# A nanobody interface with a PRD domain-containing protein

The target was a PRD domain-containing protein from Clostridium butyricum.

Target sequence: MNTRKKLNNSIYITLTDHINTLLERAATNAYVKNTMLWDIKRIYRDEFKIARDVVCRINERLGSNFDDNEAASITMHIVNAELETNMKTAVDITKTMTDILNIVKYHFKIIYDEECLSYYRFVTHLLFFTQRVFNSKTYTNDKETDLFDMVKEKYSEMYKCTLKIKEFLYDEYNYDLEDEECLYLTIHIAKVVRESKSL

Starting nanobody, numbered sequentially rather than by an antibody scheme: QVQLQESGGGLVQAGGSLRLSCAVSGIDIDDFNMYWYRQAPGKQRELVAIITIDDVTFYADSAKGRFTISRDNTKNTVYLQMDNLKPEDTAVYYCNARAWNNNYWGQGTQVTVSS

This is the structural model for those sequences.
Amino acid sequence: MNTRKKLNNSIYITLTDHINTLLERAATNAYVKNTMLWDIKRIYRDEFKIARDVVCRINERLGSNFDDNEAASITMHIVNAELETNMKTAVDITKTMTDILNIVKYHFKIIYDEECLSYYRFVTHLLFFTQRVFNSKTYTNDKETDLFDMVKEKYSEMYKCTLKIKEFLYDEYNYDLEDEECLYLTIHIAKVVRESKSL
Amino acid sequence: QVQLQESGGGLVQAGGSLRLSCAVSGIDIDDFNMYWYRQAPGKQRELVAIITIDDVTFYADSAKGRFTISRDNTKNTVYLQMDNLKPEDTAVYYCNARAWNNNYWGQGTQVTVSS
């Protein structure tokens, strides 16, 4: 299972330091909870699976009882290394992705099918997109004028949802979502919503 | 390494048909909006057809009713069926794949329609 493939060298230092902390906490029964557990689990499915295996192995060796809260913390260390960023930014990216997913969910009154390829792809595209938002990088692809007007007509309700996301990003992060970004977001929303359950 | 390889061009008489193929490697086309463009000598590149990741199709006015874009995700290949060809359709035809963060072009295939 390839989880974006580009782990930097800091993962070994960060994860080793975290594991040493776990050893101390197991010895004192100081278990912690991660308030973002469900968001981390849904967004970083592949990384969470790896982290669960790590937790299972730690519990076997130490006789400890770490649970998914600890797997979520390990997941964020993996994600931080993948994004080549700091933990604060990695958490902020995760929260922003959650907010966007919620805007879509409540606009269409759906439950995502989290096992669907279209959901996995949507989340993956959102990750790279939100990383761009926090790195203050502008979108630089060629203008997509050929499809834009057609999308506004055929995907009008999805485009309305995209405009809510545009307003959110502008209000919260002063990020002005460009027309081409709106276009791609709209089409991806359409696909993931179609494959989701109604509430 | 992403590669888009067009084929199926050639010389055809007016009123004839050609089927262009775009074989893609390095990406999964079902995560890309797929485009056909064409460029005649001395003219700007113009859109011919689009198929979205949601299988919605769009056609330029010059192509409507004559051309059909399709794709086969299991072969990772996009097609352009061109019927009732006219000399005005003479151009290099390009396959293009676009996603949120990526834009890939093929090298083109020549279509020549004789009168």

All structures and effects on binding were predicted by a computer model, and none was measured.

## The CDR loops along the target's helices

The first design combined D31→F in CDR1 with V56→G in CDR2, and the model judged it far less likely to bind than the starting nanobody. D31 had rested against target R121 and H125 and hydrogen-bonded to the histidine. Phenylalanine, whose ring cannot supply that bond, kept only the packing on R121, while the nearby salt bridge from binder D28 to R121 disappeared. Glycine, lacking a side chain, gave up nearly all of valine's contact with target Y155. Either edit could have been costly, and the starting sequence remained the working design.

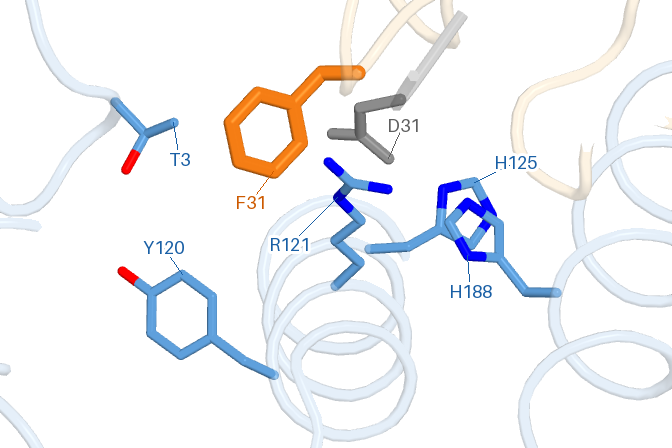
D31→F near target R121 and H125, with the old side chain in gray, the new one in orange and target residues in blue. Only one of the repeated predictions is pictured each time, with dashes for its possible hydrogen bonds; the discussion ignores those that don't recur across predictions.

F32→Y in CDR1 and A99→M in CDR3 together made binding more likely, by the model. Position 32 had no lasting contact with the target before or after. A99 had only grazed target Y184, whereas the longer, flexible methionine lay against both Y184 and H188. Binder W100 exchanged its packing on H188 for contact with E181 and a hydrogen bond to H125, and binder N101 lost its bond to target R132. Better filling at position 99 was the plausible explanation, although the edits were never separated. Both entered the working design.

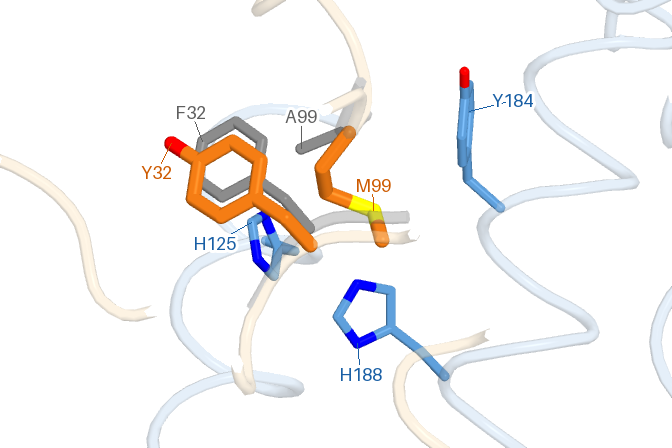
A99→M and F32→Y, shown with target H125, Y184 and H188.

With D54→M in CDR2 and R98→H and M99→F in CDR3, the modelled likelihood of binding fell sharply. Methionine at 54 added packing on target I187 but surrendered aspartate's salt bridge to R194. Histidine, shorter than arginine and mostly uncharged, lost the salt bridge to target E144. F99 extended to target H125, and binder D31 lost its hydrogen bond to that residue, perhaps through crowding. The blame could not be apportioned, and none of these edits was kept.

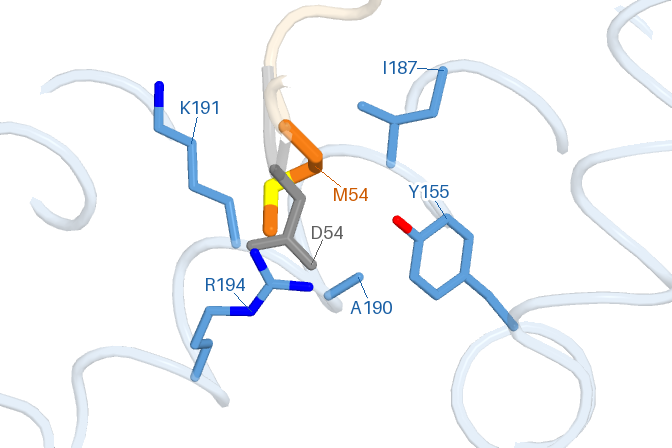
D54→M beside target Y155, I187, A190, K191 and R194.

## CDR2 and the flanks of CDR3

T52→R alone gave a design much less likely to bind, according to the model. The small CDR2 threonine had hydrogen-bonded to target Y155 and nestled against Y155 and I187. With arginine, the nanobody could not be placed reliably, so no new contacts could be read. A long, charged side chain probably did not fit this largely nonpolar spot, and threonine was retained.

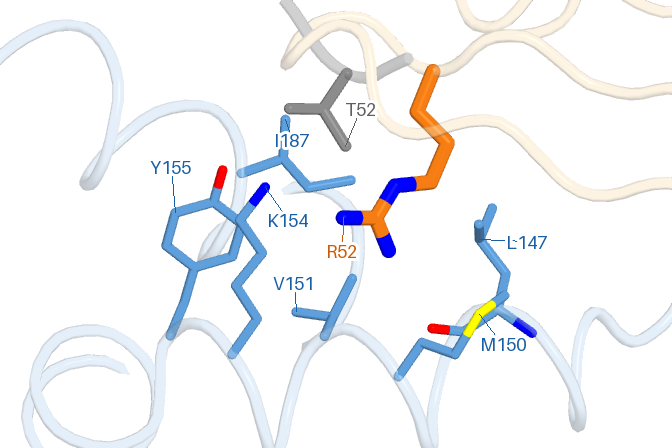
T52→R among target L147, M150, V151, K154, Y155 and I187.

The next design carried F58→M in CDR2 with R98→K and N102→D in CDR3, and was predicted to be about as likely to bind as the working design. F58 had covered target L147, M150 and K154; methionine offered similarly nonpolar contact to M150, V151 and K154. Lysine preserved the positive charge and the salt bridge to target E144. D102 found no stable partner, where asparagine had merely brushed target N141. Binder Y35 gained packing on L147, but framework residues Y37 and L47 let go of target D146. These exchanges apparently balanced, and the working design stood.

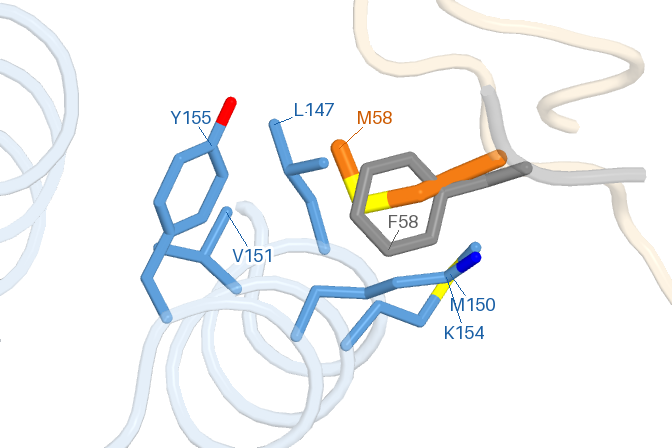
F58→M against target L147, M150, V151, K154 and Y155.

I53→L left the predicted chance of binding essentially unchanged. Like isoleucine, leucine at this CDR2 position packed on target I187, H188 and K191, and the backbone hydrogen bond to K191 persisted. The site seemed to accept either branching pattern in a hydrophobic side chain of this size. Isoleucine stayed.

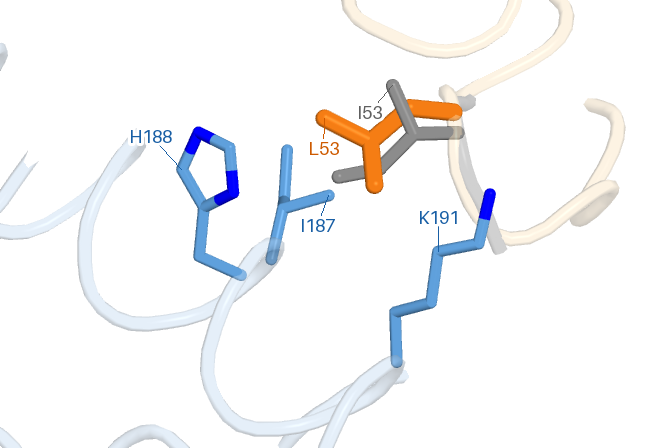
I53→L next to target I187, H188 and K191.

Nor did N101→T in CDR3 make an appreciable difference to the model's expectation of binding. Asparagine and threonine, both small and polar, leaned on target Y139 in a loop, and the edit was not carried forward.

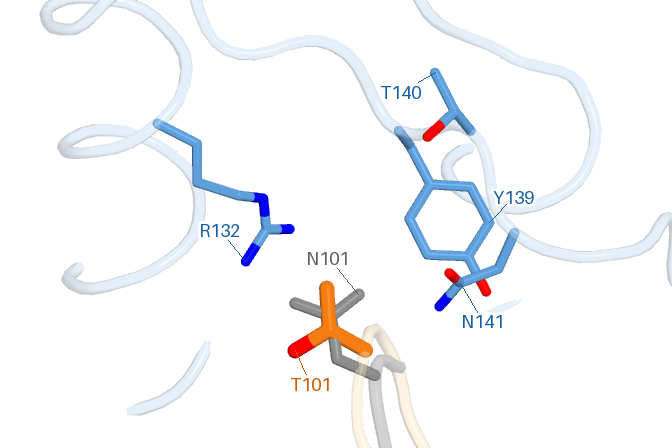
N101→T with target R132, Y139, T140 and N141.

Pairing V56→T with R98→K made the nanobody less likely to bind in the model. Threonine retained valine's packing on target Y155, added a hydrogen bond to it and reached K154. Lysine again paired with target E144, and binder D30 gained a salt bridge to target K191. These contacts did not explain the decline. Because K98 had been tolerated in an earlier combination, one tentative reading was that the hydroxyl at 56 cost more in lost contact with water than its new bond repaid. Both edits were set aside.

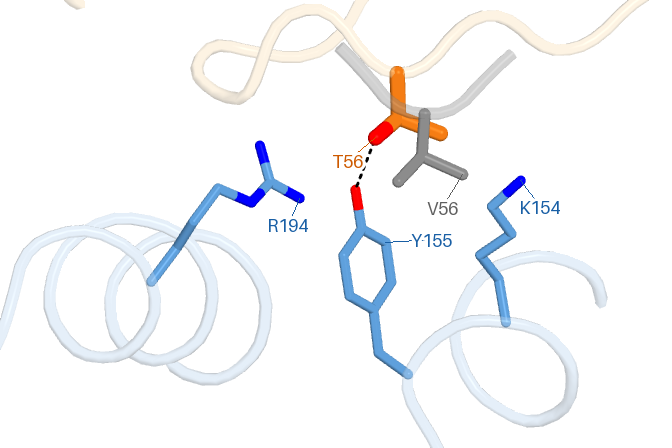
V56→T near target K154, Y155 and R194.

When D54→I joined F58→M and R98→K, the model rated the design more likely to bind. Isoleucine forfeited the salt bridge to target R194, but packed on Y155 and I187 as well as A190, K191 and R194, and its backbone hydrogen-bonded to R194. Lysine and arginine have long hydrocarbon stems, so even this basic patch could accommodate a nonpolar partner. M58 settled on target D146, L147 and M150, while K98 formed salt bridges with both D142 and E144. Elsewhere, binder D30 paired with K191, although binder T52 lost its bond to Y155 and the framework contacts with D146 lapsed. The earlier neutral result with M58 and K98 pointed toward I54, but that design had also carried D102, so the credit remained uncertain. All three edits passed into the working design.

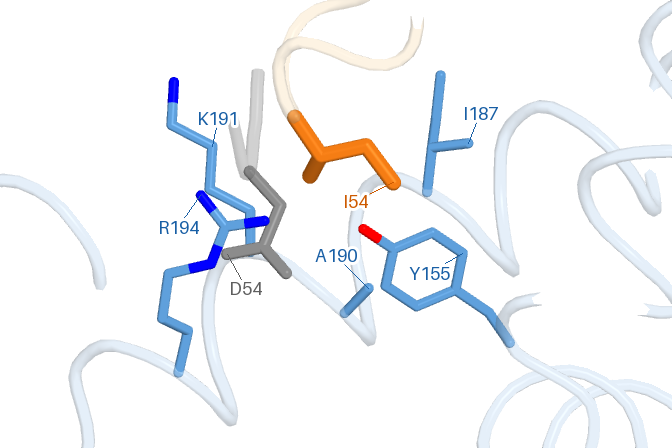
D54→I beside target Y155, I187, A190, K191 and R194.

## CDR1 and the center of CDR3

A design with D28→K, D31→L and Y35→F, all in CDR1, was computed to be far less likely to bind. Both aspartates had formed salt bridges with target R121, D31 had hydrogen-bonded to H125, and Y35 had done so to E144. The edits set a positive charge near the arginine, removed the acid at 31 and deleted the tyrosine hydroxyl. No trustworthy arrangement of the complex emerged. This polar network probably helped to position the nanobody, though its parts could not be weighed separately, and the original residues were kept.

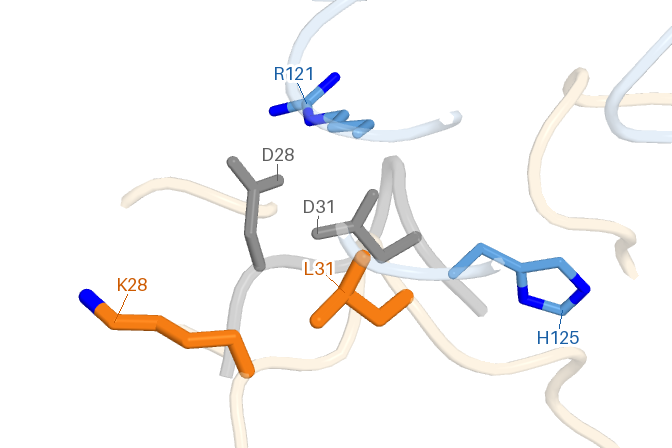
D31→L and D28→K with target R121 and H125.

The single CDR3 edit W100→M lowered the predicted likelihood of binding. Tryptophan had spread across target F129, E181, Y184, L185 and H188 and hydrogen-bonded to H125. Methionine kept Y184 and a backbone bond to target N141, but otherwise lay toward R132 and Y139. Without the broad indole ring or its hydrogen-bond donor, it presumably filled the space between the helices less well. The working design retained W100.

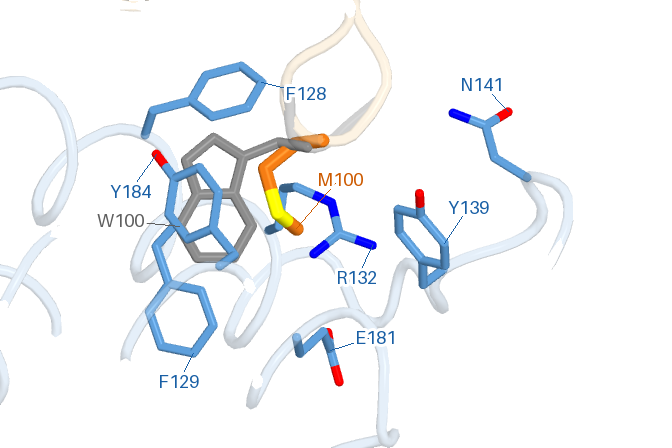
W100→M among target F128, F129, R132, Y139, N141, E181 and Y184.

Binding became much less likely, by the model, with K98→R and M99→W. Arginine held target E144 but not D142. W99 kept methionine's contacts with target Y184 and H188 and also packed on and hydrogen-bonded to H125. Meanwhile, binder D31 lost its hold on H125, and binder W100 lost H188. This echoed the F99 design, suggesting that an aromatic ring at 99 displaced useful neighbors, although position 98 had changed in both cases. Neither edit was adopted.

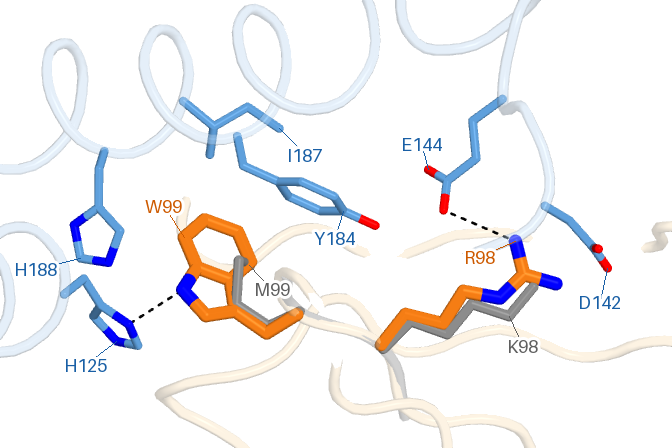
M99→W and K98→R, shown with target H125, D142, E144, Y184, I187 and H188.

## The far end of CDR3 and the CDR2 face

N102→D, now made alone, raised the modelled likelihood of binding. Asparagine had lacked a consistent partner, whereas D102 made a backbone hydrogen bond to target N141. Binder K98 also gained packing on target D142, W100 on R132, and N101 bonded to T140. As the new bond at 102 involved backbone, the aspartate may have acted indirectly, by settling CDR3 against the target loop. Its presence in an earlier neutral design suggested that the benefit depended on the surrounding sequence. It became part of the working design.

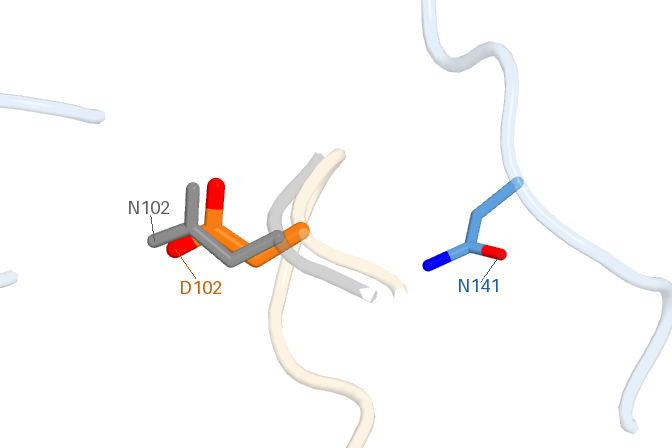
N102→D next to target N141.

D102→H produced a design that the model considered less likely to bind. Histidine abandoned the bond to target N141 and packed instead on M1 and F128. Binder K98 lost its salt bridge and packing with D142, and binder W100 lost R132. The larger ring seemed to draw CDR3 away from the target loop for a poor return, so aspartate remained.

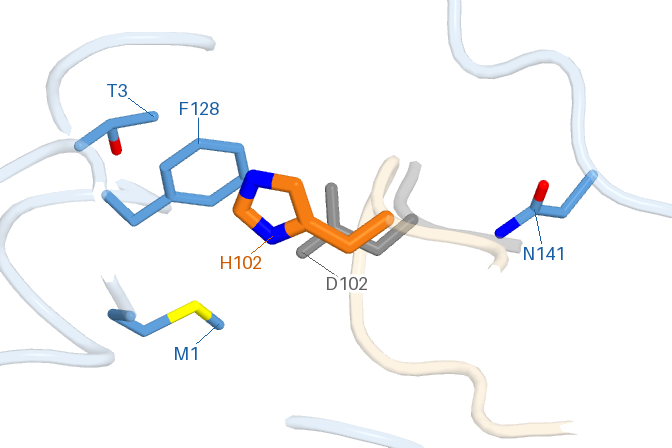
D102→H with target M1, T3, F128 and N141.

Combining N33→F in CDR1 with I50→W and I54→Y in CDR2 left the nanobody far less likely to bind, by the model. F33 pressed on target L183, Y184 and I187, where asparagine had made only glancing contacts, and W50 extended beyond L147 to M150 and V151. Y54, however, kept only K191 from isoleucine's broad patch. Binder D30 also lost its bonds to K191, and D31 its bond to H125. The added bulk may have shifted the nanobody out of register, with no single ring demonstrably responsible. The edits were discarded.

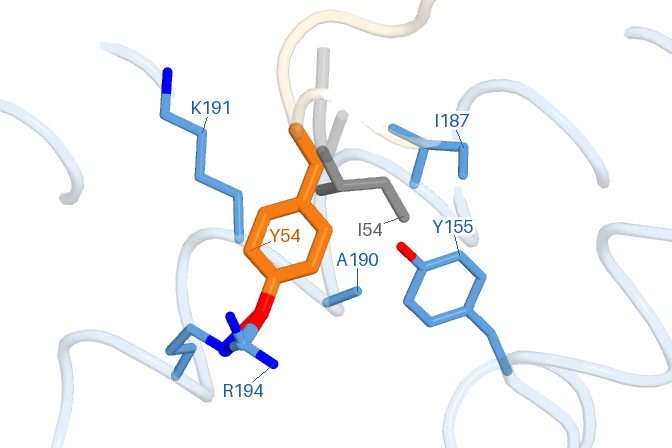
I54→Y beside target Y155, I187, A190, K191 and R194.

## The resulting interface

The best design carried F32→Y, D54→I, F58→M, R98→K, A99→M and N102→D. It was predicted to be far more likely to bind than the starting nanobody, and its interface was modelled with confidence.

Final sequence: QVQLQESGGGLVQAGGSLRLSCAVSGIDIDDYNMYWYRQAPGKQRELVAIITIIDVTMYADSAKGRFTISRDNTKNTVYLQMDNLKPEDTAVYYCNAKMWNDNYWGQGTQVTVSS

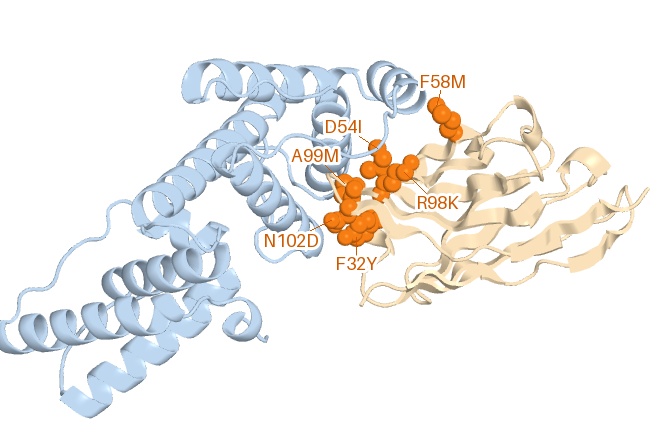
The final complex, with the target in pale blue, the binder in pale orange and side chains that differ from the start as orange spheres.

The predictions favored a binder with polar contacts around a closely fitted nonpolar core. In CDR1, this meant acids at 28, 30 and 31 facing target R121, with D30 also reaching K191 and D31 reaching H125, and a tyrosine at 35 for target E144. In CDR2, it meant a small threonine at 52, isoleucine or leucine at 53, and aliphatic side chains at 50, 54, 56 and 58 over target L147, M150, Y155 and the helix from I187 to R194. In CDR3, the favored set was lysine at 98 for target D142 and E144, methionine at 99 for Y184 and H188, and tryptophan at 100 between the helices. A small polar residue at 101 and aspartate at 102 suited the target loop around N141.

The model disfavored arginine at 52, methionine at 100 and histidine at 102 individually. Evidence from combined edits also argued against stripping the polar groups from CDR1, placing glycine or threonine at 56, and adding aromatic bulk at 33, 50, 54 or 99. New contacts offered little predicted advantage when they came at the expense of those with target H125, D142 and K191.